# Designing a minibinder along a transferase's sheet edge

A tryptophan, flanked by phenylalanines, lay near the exposed edge of a β-sheet in the target, a bacterial 4'-phosphopantetheinyl transferase domain-containing protein. A 68-residue minibinder met this patch with a helix and a strand.

Target sequence: MPGKERTEALSRLARECVAASALKSNLAVGAFETDESGAPLPSNGVFWSLSHKPEYVAGVASAKEVGIDLERLKPVSHALFRRIVDETEALCFPGRDRTHIFFRVFTAKEAVLKKTGVGMRGLSKVKIQEVWDDRNLLVRYLDKKYQIEHFYFDGYLASVTKENLDIEWHFR

Starting binder: RELTEDQREALEEAREDRERRRRERGGESPDLLVVFDQYLPPKTEEERREVEREFEEDDENFLRRRRF

Predicted starting complex, target first:
Amino acid sequence: MPGKERTEALSRLARECVAASALKSNLAVGAFETDESGAPLPSNGVFWSLSHKPEYVAGVASAKEVGIDLERLKPVSHALFRRIVDETEALCFPGRDRTHIFFRVFTAKEAVLKKTGVGMRGLSKVKIQEVWDDRNLLVRYLDKKYQIEHFYFDGYLASVTKENLDIEWHFR
Amino acid sequence: RELTEDQREALEEAREDRERRRRERGGESPDLLVVFDQYLPPKTEEERREVEREFEEDDENFLRRRRF
């Protein structure tokens, strides 16, 4: 039962992070409800996204659709890597090890899918278009392009769909 | 709450990168505020491994993550 209690506590804490983001951004929000599949429903017209792992949570609120994904860097099997990163995409990361490539690609793709409201069914159609530097890349999905910014901390990696906004990162 | 050294360094690097890009772009953009929090930080490496075992995912579960 500890795992269930921790997961529920993480979800509550992540919603607190969304609320903090909204408050600091002067966005008026109500309840953070989800649809039947668990996807965030806009709160008083405000879009939001969250992610959590055993030790950390992340939340963001925005006037426009937004997606965030958070993962802990860990060794990745060759099989899992090939399922997420195709050969062309891998070539965009010269000199980088498999773990970093995988988690940059995976979290970026997940953030885009969260922003667009498409579940895991769309994952195979999301592709890395360009890698600009160690913190920024461009994702292509359904003939649209999405700018992604990464944040690395304590062995974790977060990716956020940023559009034309700069990102301010904050720890509560 | 007091930031860890790693968190402090991460925030500083991100701020410097944002300022550099802003200067190259020649203007300011509205900020998107992303907020993190830590839940019961492990005090030892053993505690960290215990937390990881509780939430360990195999390859298939990793790919079927629930969406929020």

All structures and binding outcomes here were computed rather than measured. Each variant was built from and compared with the reference, the best design up to that point.

## The first helix

L11Y replaced a binder leucine resting on that tryptophan, W169, and on target F151 and F171. The variant's predicted engagement faded. Tyrosine only grazed F151 and W169, suggesting that leucine's shape suited the patch better.

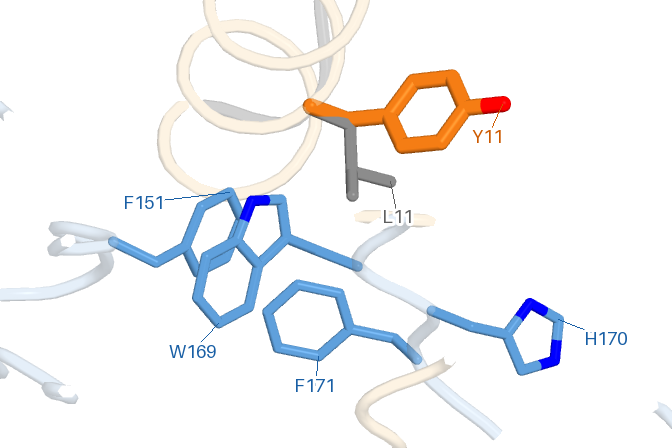
L11Y beside target F151, W169 and F171, with the old side chain gray, the new one orange and target residues blue. Each close-up shows one of several predicted models, with close polar atoms joined by dashes; the discussion ignores those that don't recur across predictions.

R21M changed an arginine that formed a salt bridge with target E149 but lay near positive K162. The modelled binder gripped about the same. Methionine just brushed K162, so the lost attraction and relieved repulsion may have cancelled. Neither substitution was kept.

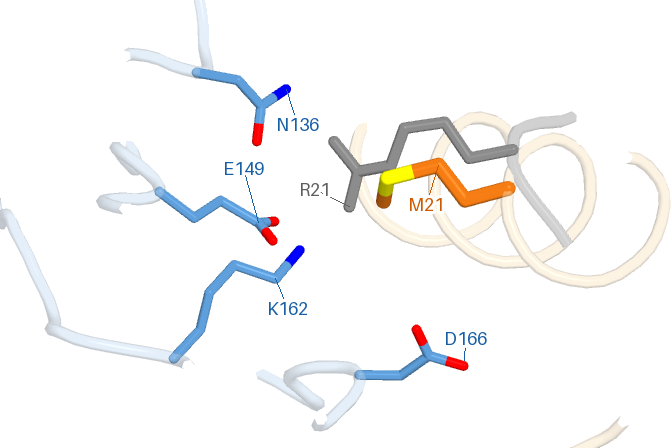
R21M near target E149, K162 and D166.

## The strand and second helix

V34H altered a valine that nestled against target V60, V160, I167 and W169 while its backbone paired with E168 and H170. Predicted affinity improved greatly, and this variant became the reference.

The histidine lay against target K24, S25 and E168, hydrogen-bonding to H170 and, through its backbone, to S21. The binder's strand had slipped by one residue: L33 took over from L32, V35 from V34, and D37 from F36. Because side chains alternate between a strand's faces, histidine probably favored the register that put it on the more polar side.

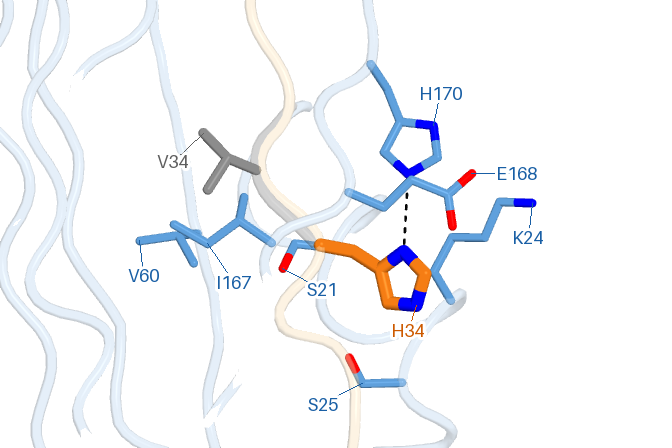
V34H with target S21, K24, V60, E168 and H170.

Y39R exchanged a tyrosine lying against target E55 and Y56. Computed affinity held steady. Arginine kept the Y56 contact and formed a salt bridge with E55, perhaps an even trade for the ring.

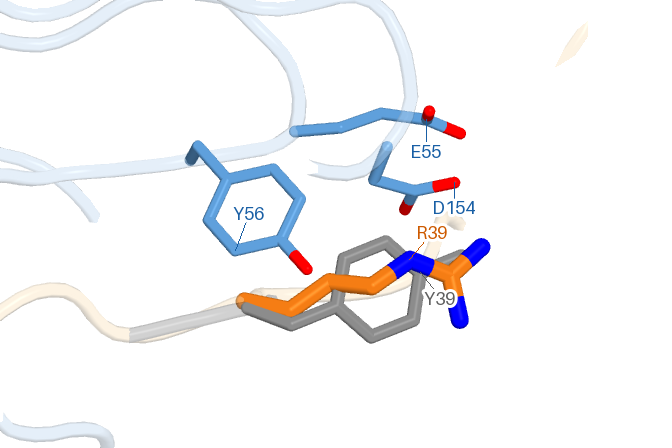
Y39R beside target E55 and Y56.

E50D shortened a second-helix glutamate that scarcely reached target G3. Predicted engagement remained steady. Aspartate merely skimmed target M1 and P2, so this position probably contributed little. The V34H design stayed the reference.

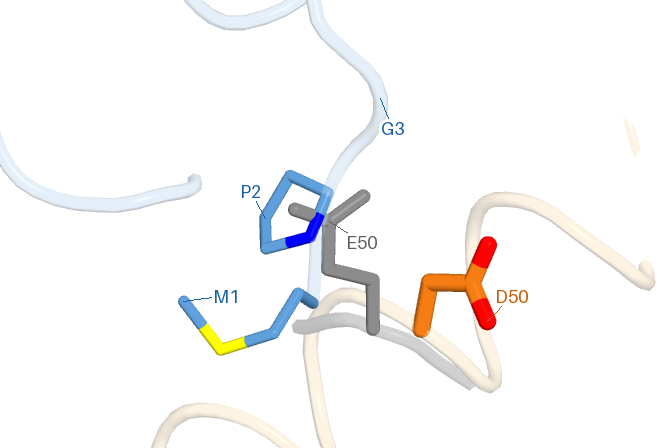
E50D near target M1, P2 and G3.

## The sheet edge and its flanks

In A14W+Q38D+E47V+R66T, the original alanine touched target F151, the glutamine hydrogen-bonded to V57 and R172, the glutamate paired with R6, and the arginine brushed S37 and G38. The binder was predicted to grip far worse. No reliable pose emerged, so crowding by the tryptophan was only one possible cause.

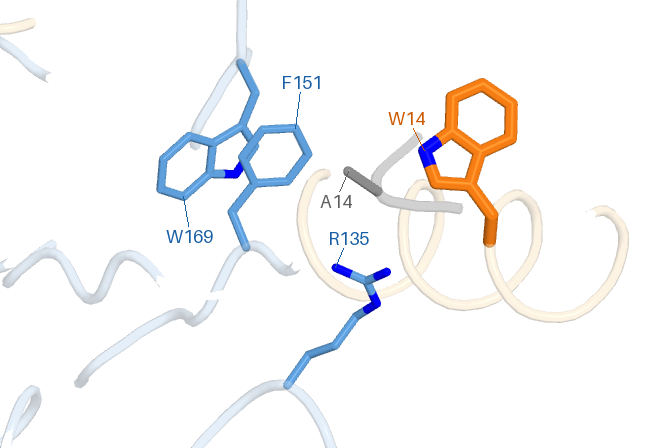
A14W laid onto the reference pose, near target R135, F151 and W169.

L32A+H34V+K43E+E56R trimmed a leucine lying on target D166 and E168 and removed the histidine bonded to H170. The lysine had grazed target R6, and the glutamate had no lasting partner. Predicted affinity declined from the reference. Binder V34 returned to target V60, V160 and W169, and A32 paired with the backbone of D166 and E168. This restored the starting register, consistent with histidine setting the alignment, though the variant did not isolate it.

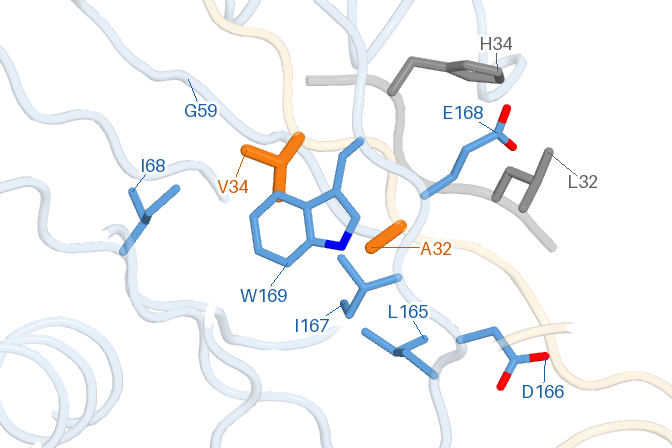
H34V and L32A near target D166, E168 and W169, with the old binder laid onto the new pose.

L3R+L11Y+E13D+E57T changed two leucines on the target's aromatic patch, a glutamate paired with R135, and another whose backbone bonded to K74. Expected affinity went down sharply. Binder R3 still touched target F171, Y11 lay on the patch, and T57 kept the backbone bond, but D13 hardly reached target R135. The missing salt bridge may have compounded the cost seen with L11Y alone.

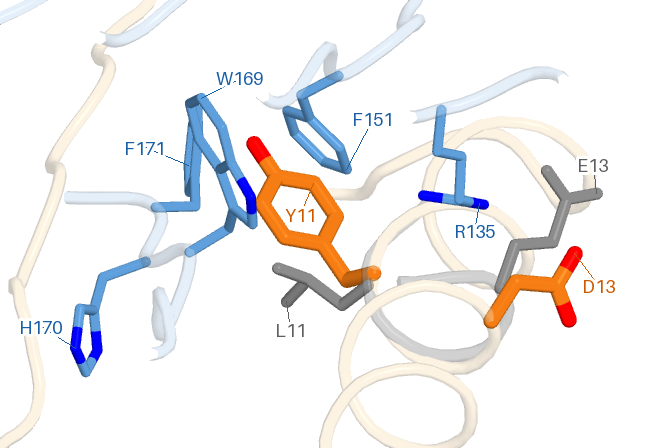
L11Y and E13D with target R135, F151, W169 and F171.

E13Q+V35W+V51Y+E57D altered those same glutamates, the valine tucked against target V60, V160, I167 and W169, and a valine on P54 and E55. Predicted engagement faded badly, leaving no trustworthy pose. Tryptophan may have been too large for binder position 35, but there were no contacts to confirm it.

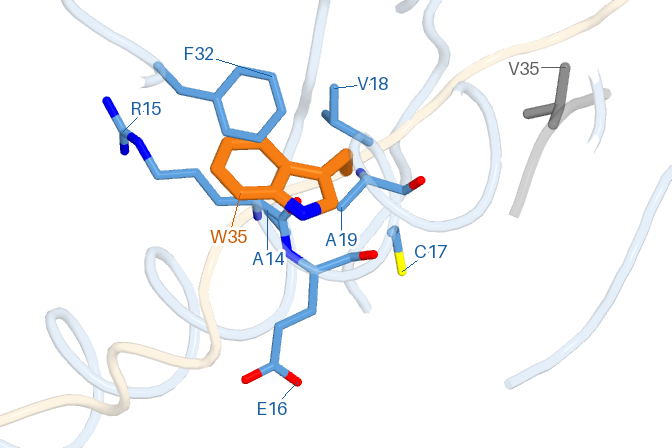
V35W laid onto the reference pose, with target C17, V18 and F32.

R21H+R22S+L32N+R66Y replaced, in order, an arginine bridging target E149 and D166, one without a steady partner, the leucine on D166 and E168, and the arginine near S37. The modelled grip was far worse. Binder N32 bonded to target E168 and Y66 met target F106 and E110, but H21 lost contact and the first helix moved toward target W132. The new contacts apparently could not offset that displacement.

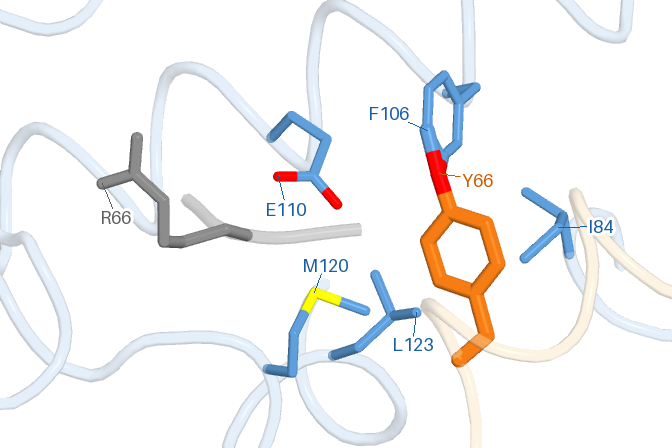
R66Y near target F106 and E110, with the old binder laid onto the new pose.

In D17T+L33Q+E47D+R66K, the aspartate had bonded to target N136, and the leucine had rested on V60, L165 and I167. The glutamate had paired with target R6, while the arginine skimmed S37. Predicted affinity fell far below the reference, and the binder could not be placed with confidence. Putting polar glutamine in a hydrophobic site was a plausible but unproven cause.

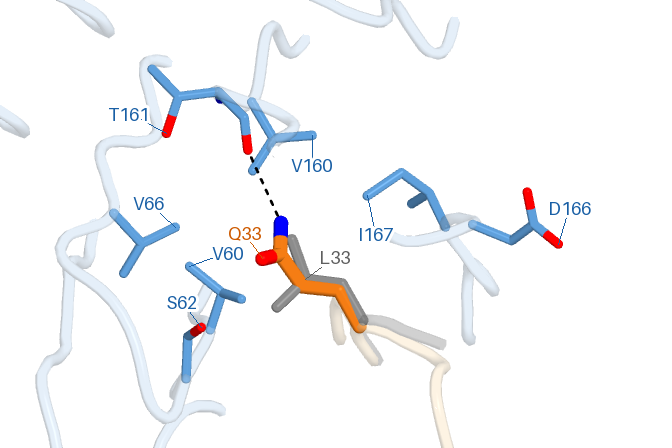
L33Q among target V60, S62, V160 and I167.

R18E+R21A+D31N+L63Q changed three binder residues contacting target D166, plus a leucine against L80, R83 and I84. Computed affinity dropped steeply, again without a dependable pose. Removing two positive charges beside an acidic surface could have contributed, as could losing the leucine.

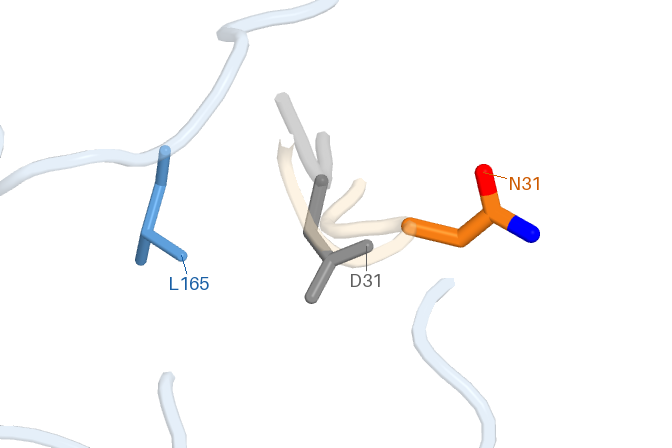
D31N beside target L165.

Q7F+L11S+E13Q+D31Y replaced the binder's partners for target Y56, the aromatic patch, R135 and the D166 backbone, respectively. Predicted engagement weakened greatly. None of the three new helix residues held a contact, and the tyrosine only grazed target L165 and D166. The first helix had probably lost its footing.

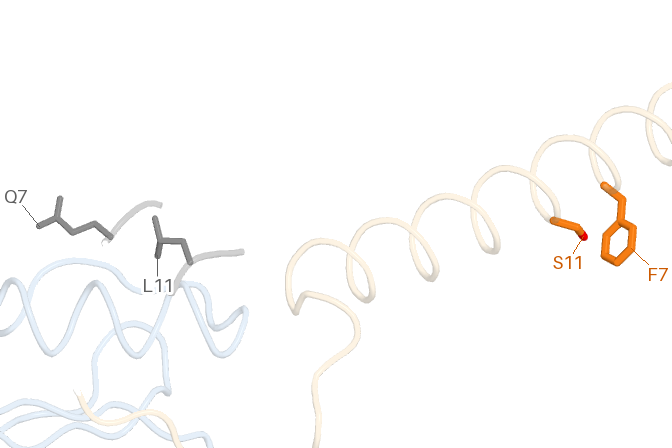
Q7F and L11S, with the old binder laid onto the new pose.

## The tail and both faces of the strand

R21E+E46K+L63Y+F68W reversed the charges facing target E149 and D166 and beside P2. It also enlarged the leucine on target L80, R83 and I84 and the terminal phenylalanine on S37, G38 and A39. The binder was expected to grip far worse. Tryptophan reached target K114, G117 and G119, but both reversed charges lost contact and tyrosine left L80. Repulsion between binder E21 and the target's acids may have contributed.

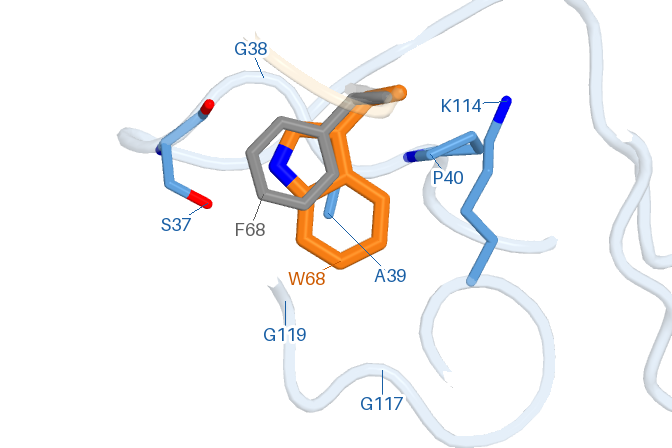
F68W near target G38, P40, K114 and G119.

P30L+D37L+L40V+F68L changed a proline on target L165 and D166, an aspartate among F151, F153 and F171, a leucine on R6, L10 and L13, and the same terminal phenylalanine. Predicted affinity improved, and all four substitutions entered the reference.

Binder L37 kept its backbone pairing and added target A58 and W169. L30 gained target N164, V40 met target V57, and L68 moved onto target F106, M120 and L123. Burying a charge among aromatic rings is costly, making D37L an attractive explanation, although it was never tested alone.

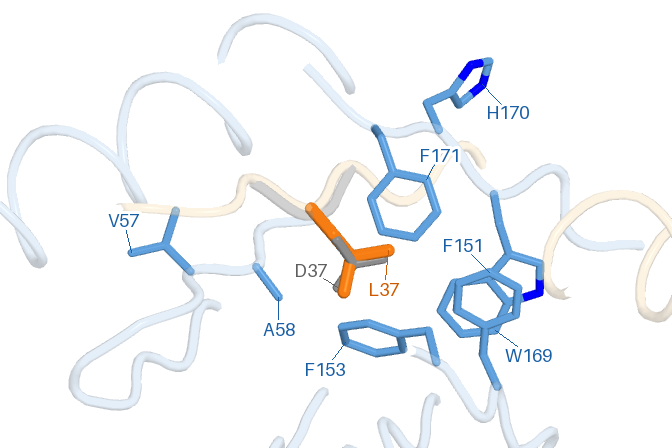
D37L among target A58, F151, F153, W169 and F171.

A14F+L37I+P41D+R53W altered that new leucine, the alanine on target F151, a proline brushing R6, and an arginine with no stable contact. Computed affinity went down. Phenylalanine spread onto target E149, I167 and W169, isoleucine traded A58 for Y56, and tryptophan touched M1. These contacts did not explain the decline, though binder D17 lost its bond to target N136 and binder R21 its bridge to D166.

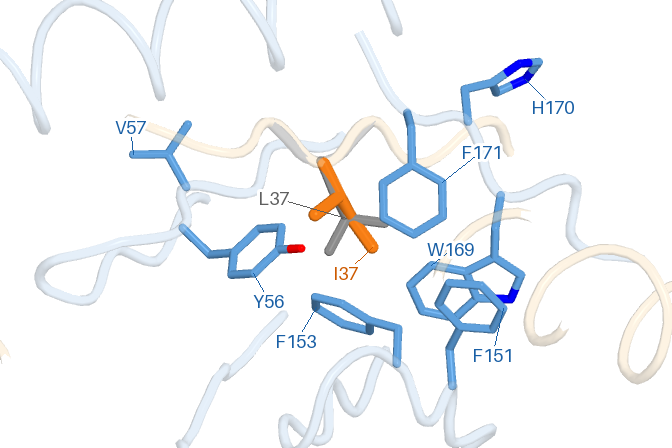
L37I with target Y56, F151, F153 and W169.

F36Y added a hydroxyl to a ring lying against target C17, A20, S21, K24, H170 and R172. Predicted engagement was about unchanged, and the reference stood. Tyrosine kept the same neighbors, suggesting that the hydroxyl had room but added little.

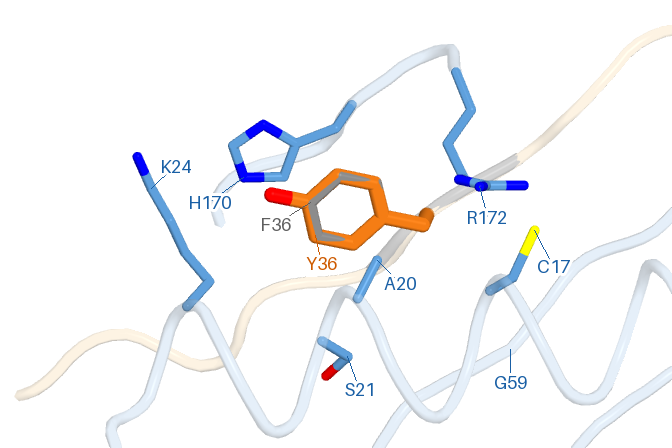
F36Y beside target C17, S21, K24 and H170.

## The whole interface

The best design carried P30L+V34H+D37L+L40V+F68L. Its interface was confidently modelled, and it was predicted to bind far better than the start.

Final binder: RELTEDQREALEEAREDRERRRRERGGESLDLLHVFLQYVPPKTEEERREVEREFEEDDENFLRRRRL

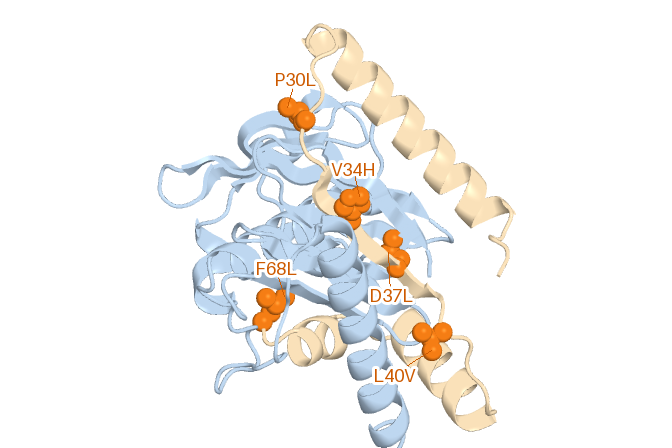
The final complex, with the target pale blue, the binder pale orange and side chains that differ from the start as orange spheres.

The predictions favored a binder strand paired with the target's edge from D166 to R172. Aliphatic L33, V35 and L37 faced the hydrophobic side, while the other face held polar H34 and either phenylalanine or tyrosine at 36. In the first helix, the favored design kept Q7 bonded to target Y56, small A14 and aliphatic L11 on the aromatic patch, and arginines near target D166. At the far end, binder F62, L63 and L68 covered hydrophobic surface around target L80 and F106.

Binder positions 39 and 50 each tolerated a substitution, as did 21 in the starting pose. The predictions argued against tyrosine at 11. More tentatively, since these changes came in groups, they disfavored bulky rings at 14 or 35, polar or charged side chains at 33 or 37, and acids facing target E149 and D166.